Antibody Fv design against a Eubacteriales nucleotidyltransferase family protein

The target was a nucleotidyltransferase family protein from Eubacteriales, or possibly one domain of it.

Target sequence: MAQIYSINQLRDLVSPVAKQFGVKRVYVFGSYGRKEATAKSDLDLRIDAGNIRSLFELADFRLTLEERLAMPVDVVTSDIDDRRFLKTISSDEVLLYAEQ

The site combined loop residues I52, R53, S54 and I80 with a helical surface running from L55 to E67, near Q20 and F21. That surface mixed hydrophobic side chains (L55, F56, L63) with charged ones (D60, R62, E66, E67).

Starting Fv: VH: EVQLQESGPSLVKPSQTLSLTCSVTGDSISRNDWSWIRKFPGNKLEYMGYISFSGNAFYHPSLKSRISITRDTSKNQYYLQLNSVTTEDTATYYCASDLNEVWGAGTTVTVSS VL: DIVLTQSPATLSVTPGDSVSLSCRASQSISRRLHWYQQKSHESPRLLIKYARELESGIPSRFSGSGSGTDFTLSINSVETEDFGMYFCQQIGRTSLTFGGGTKLEIK

Computed backbone of the complex, before any changes:
Amino acid sequence: MAQIYSINQLRDLVSPVAKQFGVKRVYVFGSYGRKEATAKSDLDLRIDAGNIRSLFELADFRLTLEERLAMPVDVVTSDIDDRRFLKTISSDEVLLYAEQ
Amino acid sequence: EVQLQESGPSLVKPSQTLSLTCSVTGDSISRNDWSWIRKFPGNKLEYMGYISFSGNAFYHPSLKSRISITRDTSKNQYYLQLNSVTTEDTATYYCASDLNEVWGAGTTVTVSS
Amino acid sequence: DIVLTQSPATLSVTPGDSVSLSCRASQSISRRLHWYQQKSHESPRLLIKYARELESGIPSRFSGSGSGTDFTLSINSVETEDFGMYFCQQIGRTSLTFGGGTKLEIK
Repeated sequence: MAQIYSINQLRDLVSPVAKQFGVKRVYVFGSYGRKEATAKSDLDLRIDAGNIRSLFELADFRLTLEERLAMPVDVVTSDIDDRRFLKTISSDEVLLYAEQ
Repeated sequence: EVQLQESGPSLVKPSQTLSLTCSVTGDSISRNDWSWIRKFPGNKLEYMGYISFSGNAFYHPSLKSRISITRDTSKNQYYLQLNSVTTEDTATYYCASDLNEVWGAGTTVTVSS
Repeated sequence: DIVLTQSPATLSVTPGDSVSLSCRASQSISRRLHWYQQKSHESPRLLIKYARELESGIPSRFSGSGSGTDFTLSINSVETEDFGMYFCQQIGRTSLTFGGGTKLEIK
């Protein structure tokens, strides 16, 4: 499906999955964070991993989101990714979910 | 370019502990998940477990009582320990990384008196 | 425990044939399934991730489909280098079981 989600739609769809996986925070960045998304855009997410402690668990989280959103999702975390890259995307980030 | 190389004994006696090393080049061991998989005679594959980038280990339930997977980040190596082996543990043992995208060449271990 | 059943156990074909290999899970696993090829005296090679994602460097004649319990690996126009064993694997958080394999052999 070629769909462009609003930030509020993303919050509604992402938050239950983030809670299920015990993620601390989820941010959107890239084209969605810049409000430049098109029907061909992937969803780019950065997380503070919380209870996601392996690449297998990270992939399971990504796949679960792809199923719920019916679109490609890319997920990065500070536990693995380059600090320089993480700083570069920080100005584009919009918070979608934070654990209570 | 990530490369993995298994090393260890090719022959182990029953009731002893099998210890294998996987040496990793081309990436830091602390940035990926690292698996042990074995292939039995008869072409059956068994996923044994992994040690994650966070240092947490997962083990297949059938092996949990006798398996240990550890790592040494200073040597860029990770290890398999399998206690109390029997002839049924005879297999080719592989290390693998990146959700099993890159595999070592494998090392054949025979458990025999 | 989730069981993966691969069929057929052996598939004999002539190069140029197009084939499909089956993997069935005892419970739904969504798209949480990988496909591997293993030729004699080689390490397994990842072909397909998460039921349908072609691994980098794998020829486009390989494709995967399915979700839930029924999964298919397809090879369009089998080449001589494709003969060997094929395995499916469940990719879950704590369950990483392999299927029993399908041998693809020359007729």

Binder residues are marked VH or VL and numbered sequentially along each chain, rather than by an antibody scheme; unmarked residues belong to the target. At the start, VH faced the loop, VL faced the charged part of the helix, and both touched F56. All structures and outcomes here were computed, and none was measured in an assay. Each round was compared with the parent, the best design up to that point.

Round 1 tried VH D33R/F53Q, and the modelled interface deteriorated sharply. No reliable pose emerged. VH D33 had hydrogen-bonded to the backbone of L55 and F56, while VH F53 had rested against R53, S54, L55 and I80. Arginine cannot accept hydrogen bonds as aspartate does, and glutamine lacks the aromatic surface, so either could have been responsible.

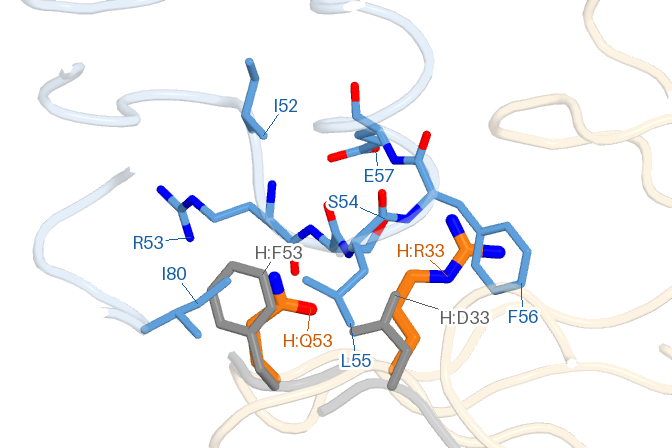
VH D33R/F53Q laid onto the parent's pose near target R53, L55, F56 and I80, with old side chains gray, new ones orange and target residues blue. Each close-up shows one of several predicted models, with close polar atoms joined by dashes; the discussion ignores those that don't recur across predictions.

In round 2, VH F53Y/VL I91L was predicted to be neutral. Tyrosine kept the phenylalanine's contacts, as suited a similar ring. VL L91 only grazed F56, which the isoleucine had packed against, and VL Y50 lost contact with A59. The starting design remained the parent.

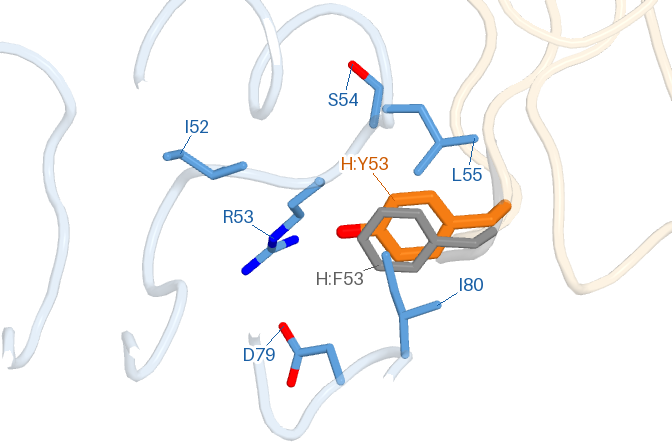
VH F53Y beside target R53, S54, L55 and I80.

With VH A57T/L99M and VL L96F in round 3, the modelled interface improved. VH L99 in CDR-H3 had touched only F56, whereas the longer, flexible methionine also reached L55 and A59. VL F96 kept the contact with F56, now ring against ring, and VH N56 gained one with R53. VH position 57 made no steady contact before or after. Fuller hydrophobic packing may have helped, but no replacement was tested alone. All three were carried forward.

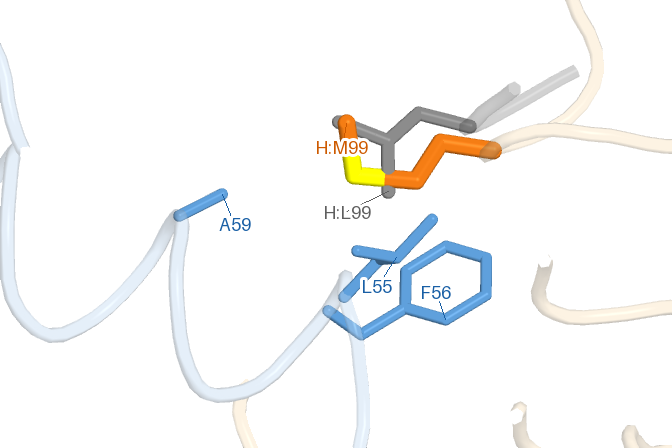
VH L99M beside target L55, F56 and A59.

Round 4 introduced VL R32N/R93E, which was expected to be a much weaker binder. It could not be placed with confidence. In the parent, VL R32 in CDR-L1 formed salt bridges with D60 and E67, hydrogen-bonded to T64 and lay against L63; VL R93 also paired with D60. Removing both positive charges and setting a glutamate near D60 probably ill suited this acidic patch.

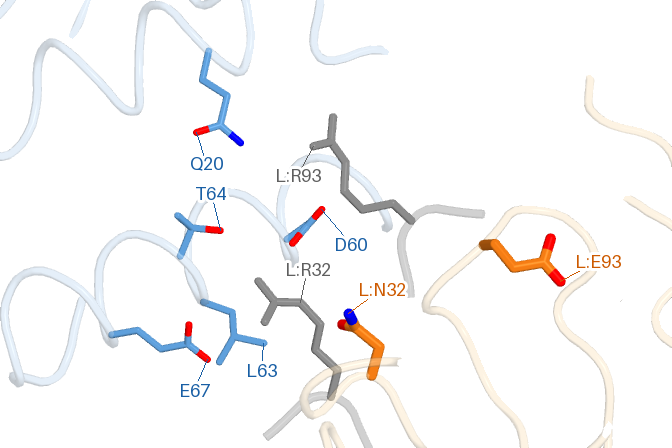
VL R32N/R93E near target D60, L63, T64 and E67.

VH N56D/M99G, in round 5, left the prediction essentially unchanged and was not kept. VH D56 added a salt bridge to its packing on R53. Glycine gave up nearly all the methionine's contacts, although VH D98 now met L55. Gains and losses may have cancelled, or the methionine may have mattered less than its contacts suggested.

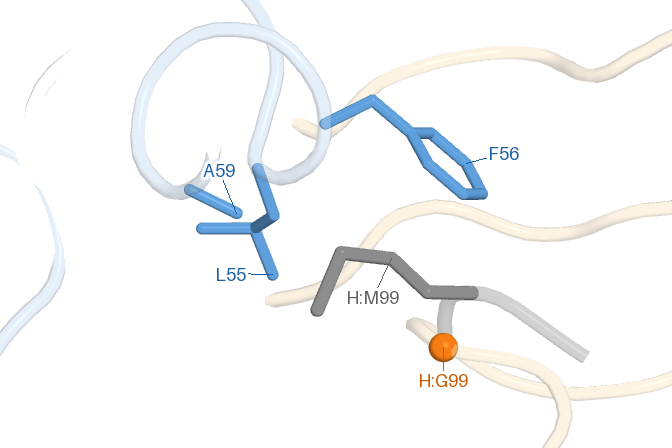
VH M99G beside target L55, F56 and A59.

For round 6, VH Y50F/M99I with VL R32V, the predicted effect was strongly negative. VH F50, lacking the hydroxyl, lost the hydrogen bond to S54 as well as contact with F56. VH I99 had no steady partner, and VL V32 touched F56 in place of the arginine's polar network. VH D33 also lost its hold on F56, so the damage spanned both chains.

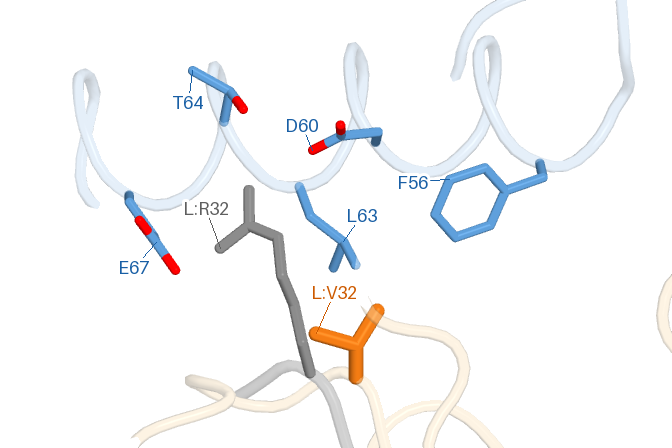
VL R32V near target F56, D60, T64 and E67.

Round 7 combined VH S52D/F53L/S54N in CDR-H2 and was predicted to be highly deleterious. No dependable pose was found. Both serines had hydrogen-bonded to the backbone of R53, on either side of the aromatic ring. Larger polar side chains may not have fitted so close to the target loop, though the loss of the ring could also have contributed.

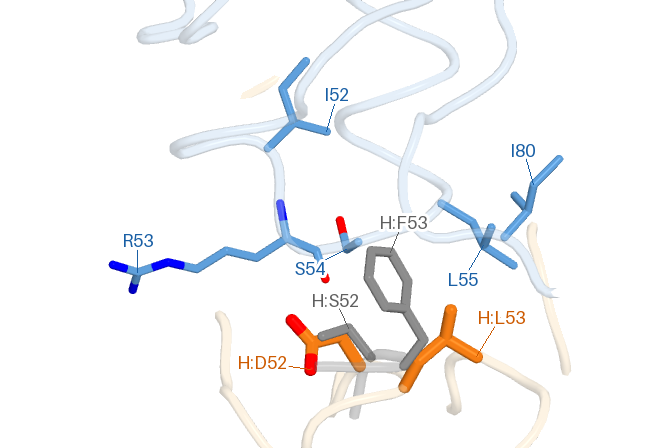
VH S52D/F53L beside target R53, S54, L55 and I80.

The modelled interface deteriorated with VL Y50R/R93L in round 8. VL Y50 in CDR-L2 had covered A59 and L63; arginine lost that packing and brought a positive charge close to R62. VL L93 still touched D60 but could not form the salt bridge. Both replacements plausibly worsened the charge match.

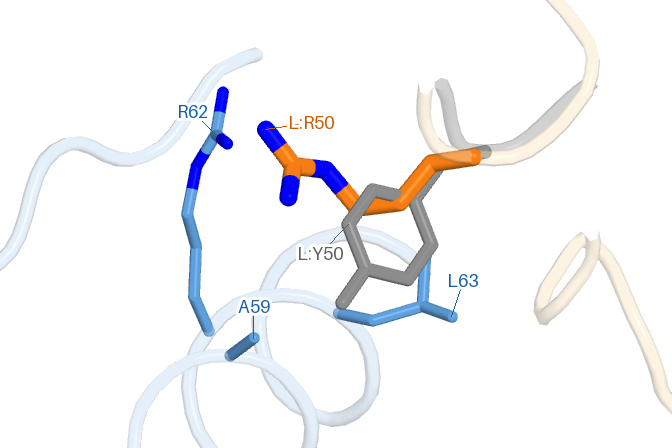
VL Y50R near target A59, R62 and L63.

Round 9, VL R32Y/Y50K, gave what was expected to be a far weaker binder. The model settled on no trustworthy pose. Judging from the parent, the pair took a positive charge away from D60 and E67 and put one near R62, where a ring had covered A59 and L63.

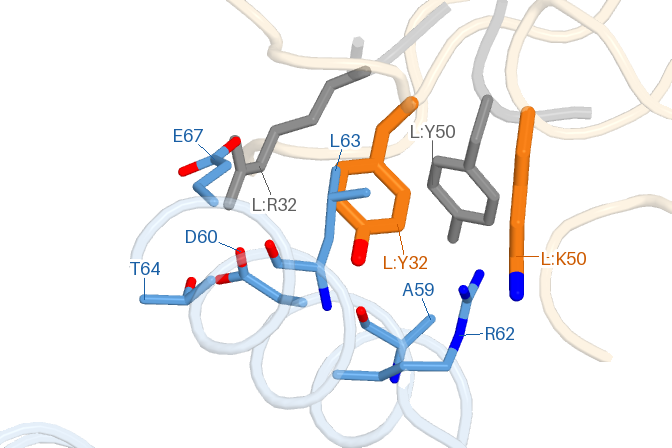
VL R32Y/Y50K laid onto the parent's pose near target D60, R62, L63 and E67.

In round 10, VL R31H/R32L had a large negative predicted effect. VL R31 had packed against L63 and paired with E66, despite lying near R62. Histidine merely brushed E67, and leucine scarcely reached D60 and L63. These shorter, largely uncharged side chains left CDR-L1 without its salt bridges to the helix.

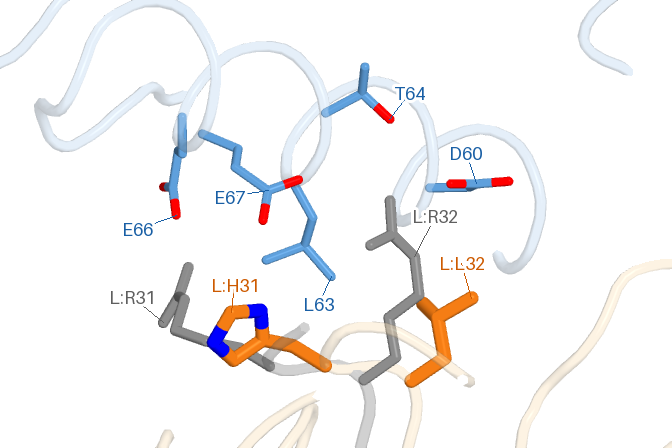
VL R31H/R32L near target D60, L63, E66 and E67.

VH Y50S/F53S with VL R93V made up round 11, and the modelled interface deteriorated greatly. Neither serine kept a steady contact where the rings had been. VH D33 lost F56, and VH S54 lost its hydrogen bond to R53, suggesting that the rings had also supported their neighbours. VL V93 touched E57 and D60 without a salt bridge, and a new contact between VH F58 and S54 did not make up the difference.

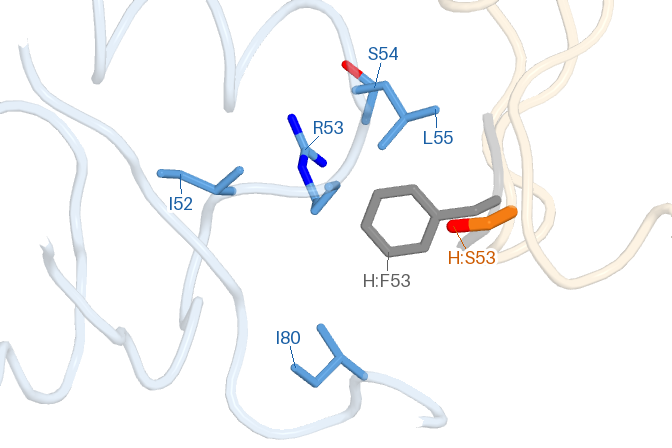
VH F53S beside target R53, S54, L55 and I80.

Round 12 paired VH Y50F with VL Y50G and was predicted to be strongly deleterious. VH F50 still packed against S54 and F56 but made no hydrogen bond, while glycine left A59 and L63 without their tyrosine. Elsewhere, VH D98 took over from VH M99 at L55, and VH S54 no longer packed on R53. The cost of the missing hydroxyl could not be separated from that of the missing ring.

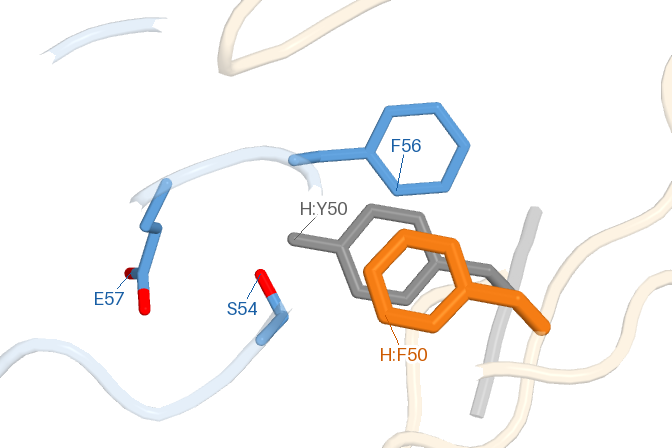
VH Y50F near target S54, F56 and E57.

After VH S35E/Y50N/S52N in round 13, the design was expected to be a weaker binder. VH E35, like the serine, hardly touched F56, and VH N52 kept the backbone hydrogen bond to R53 but not the packing on S54. VH N50 lost the tyrosine's contacts, and VH D33 again let go of F56. Asparagine was probably too short to stand in for tyrosine.

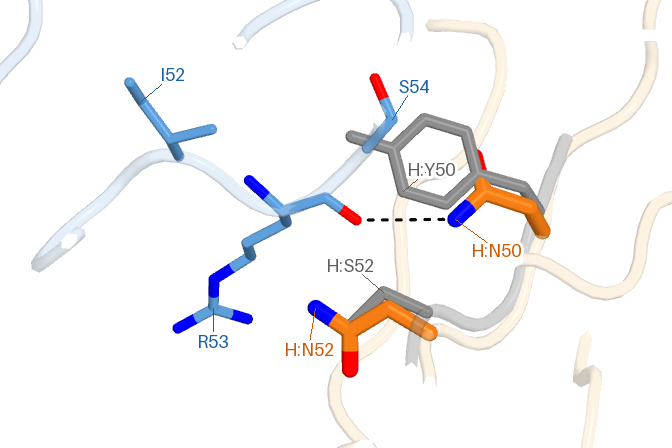
VH Y50N/S52N near target I52, R53 and S54, with the parent laid onto the new pose.

Round 14 applied VH F53Y/VL I91L to the round 3 parent, and the pair was predicted to be beneficial. Tyrosine kept the contacts with R53, S54, L55 and I80, and this time VL L91 packed properly against F56. Unchanged partners did not explain the gain, though the round 3 replacements around F56 may have accommodated the leucine better than in round 2. This design became the parent.

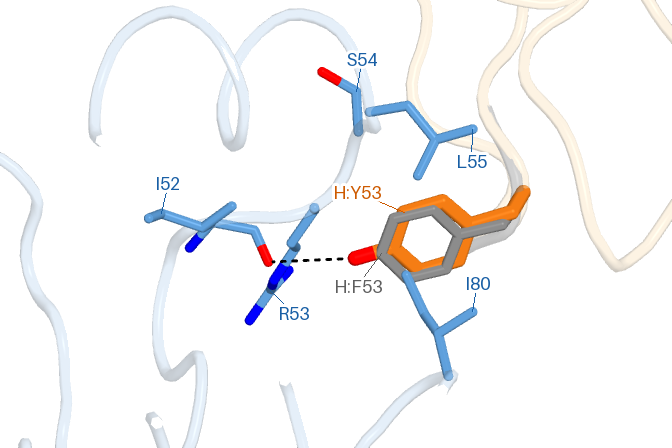
VH F53Y beside target I52, R53, S54, L55 and I80.

The predicted effect of VH S54N/VL Y50W, in round 15, was negative. Tryptophan preserved the packing on A59 and L63. VH N54, however, lost the serine's backbone hydrogen bond and only skimmed I52 and R53, while VH Y53 lost contact with R53. The contacts pointed to the asparagine, without clearing the tryptophan.

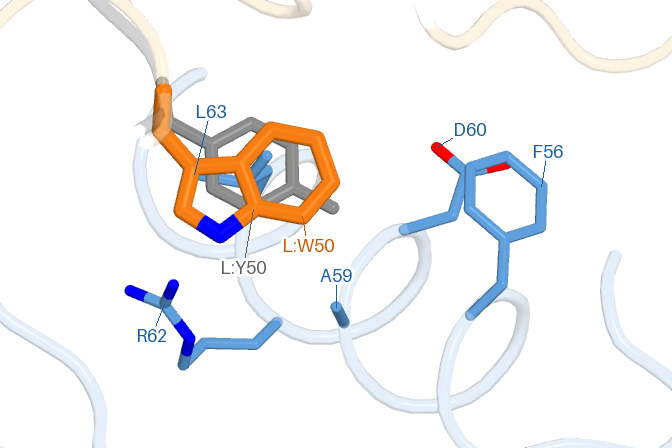
VL Y50W near target A59, R62 and L63.

Round 16 tested VH Y53D with VL R32K/R93K, and the modelled interface deteriorated severely. Aspartate kept only faint contact with R53 and L55. VL K32 still paired with D60 but lost E67, T64 and L63, and VL K93 had no steady partner. Charge alone apparently did not reproduce the contacts of arginine's broad guanidinium group, although the lost ring shared any blame.

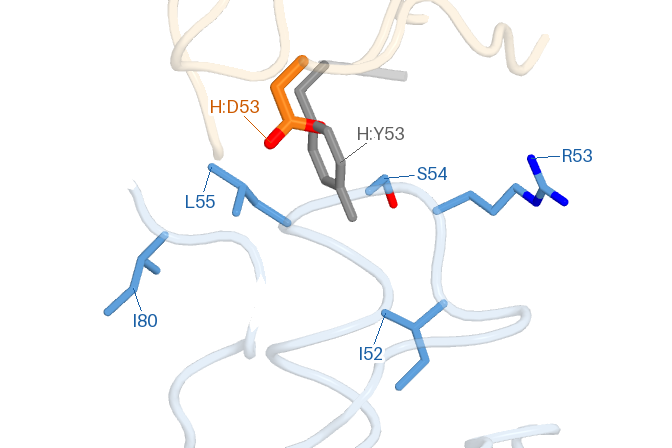
VH Y53D beside target R53, S54, L55 and I80.

The best design came from round 14 and carried VH F53Y/A57T/L99M and VL I91L/L96F. It was expected to bind more strongly than the start, with moderate confidence in the modelled interface.

Best design: VH: EVQLQESGPSLVKPSQTLSLTCSVTGDSISRNDWSWIRKFPGNKLEYMGYISYSGNTFYHPSLKSRISITRDTSKNQYYLQLNSVTTEDTATYYCASDMNEVWGAGTTVTVSS VL: DIVLTQSPATLSVTPGDSVSLSCRASQSISRRLHWYQQKSHESPRLLIKYARELESGIPSRFSGSGSGTDFTLSINSVETEDFGMYFCQQLGRTSFTFGGGTKLEIK

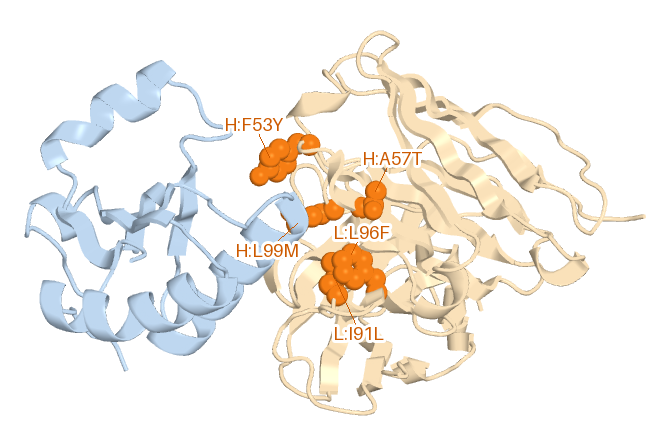
The whole final complex, with the target pale blue, the binder pale orange and side chains that differ from the start as orange spheres.

Since replacements always came in groups, the preferences at single positions remained inferences. Along the target's R53 to F56 stretch, the predictions favored hydrogen bonds from VH D33, Y50 and the small S52 and S54, with an aromatic ring at VH 53 reaching L55 and I80. Around F56 they favored hydrophobic side chains at VL 91 and 96 and, less firmly, VH 99. On the helix they favored arginines at VL 31, 32 and 93 facing D60, E66 and E67, and tyrosine at VL 50 over A59 and L63. They disfavored every combination that replaced VL R32, even with lysine, as well as those that stripped the rings from VH 50 or 53, enlarged the CDR-H2 serines, or put a positive charge at VL 50 beside R62.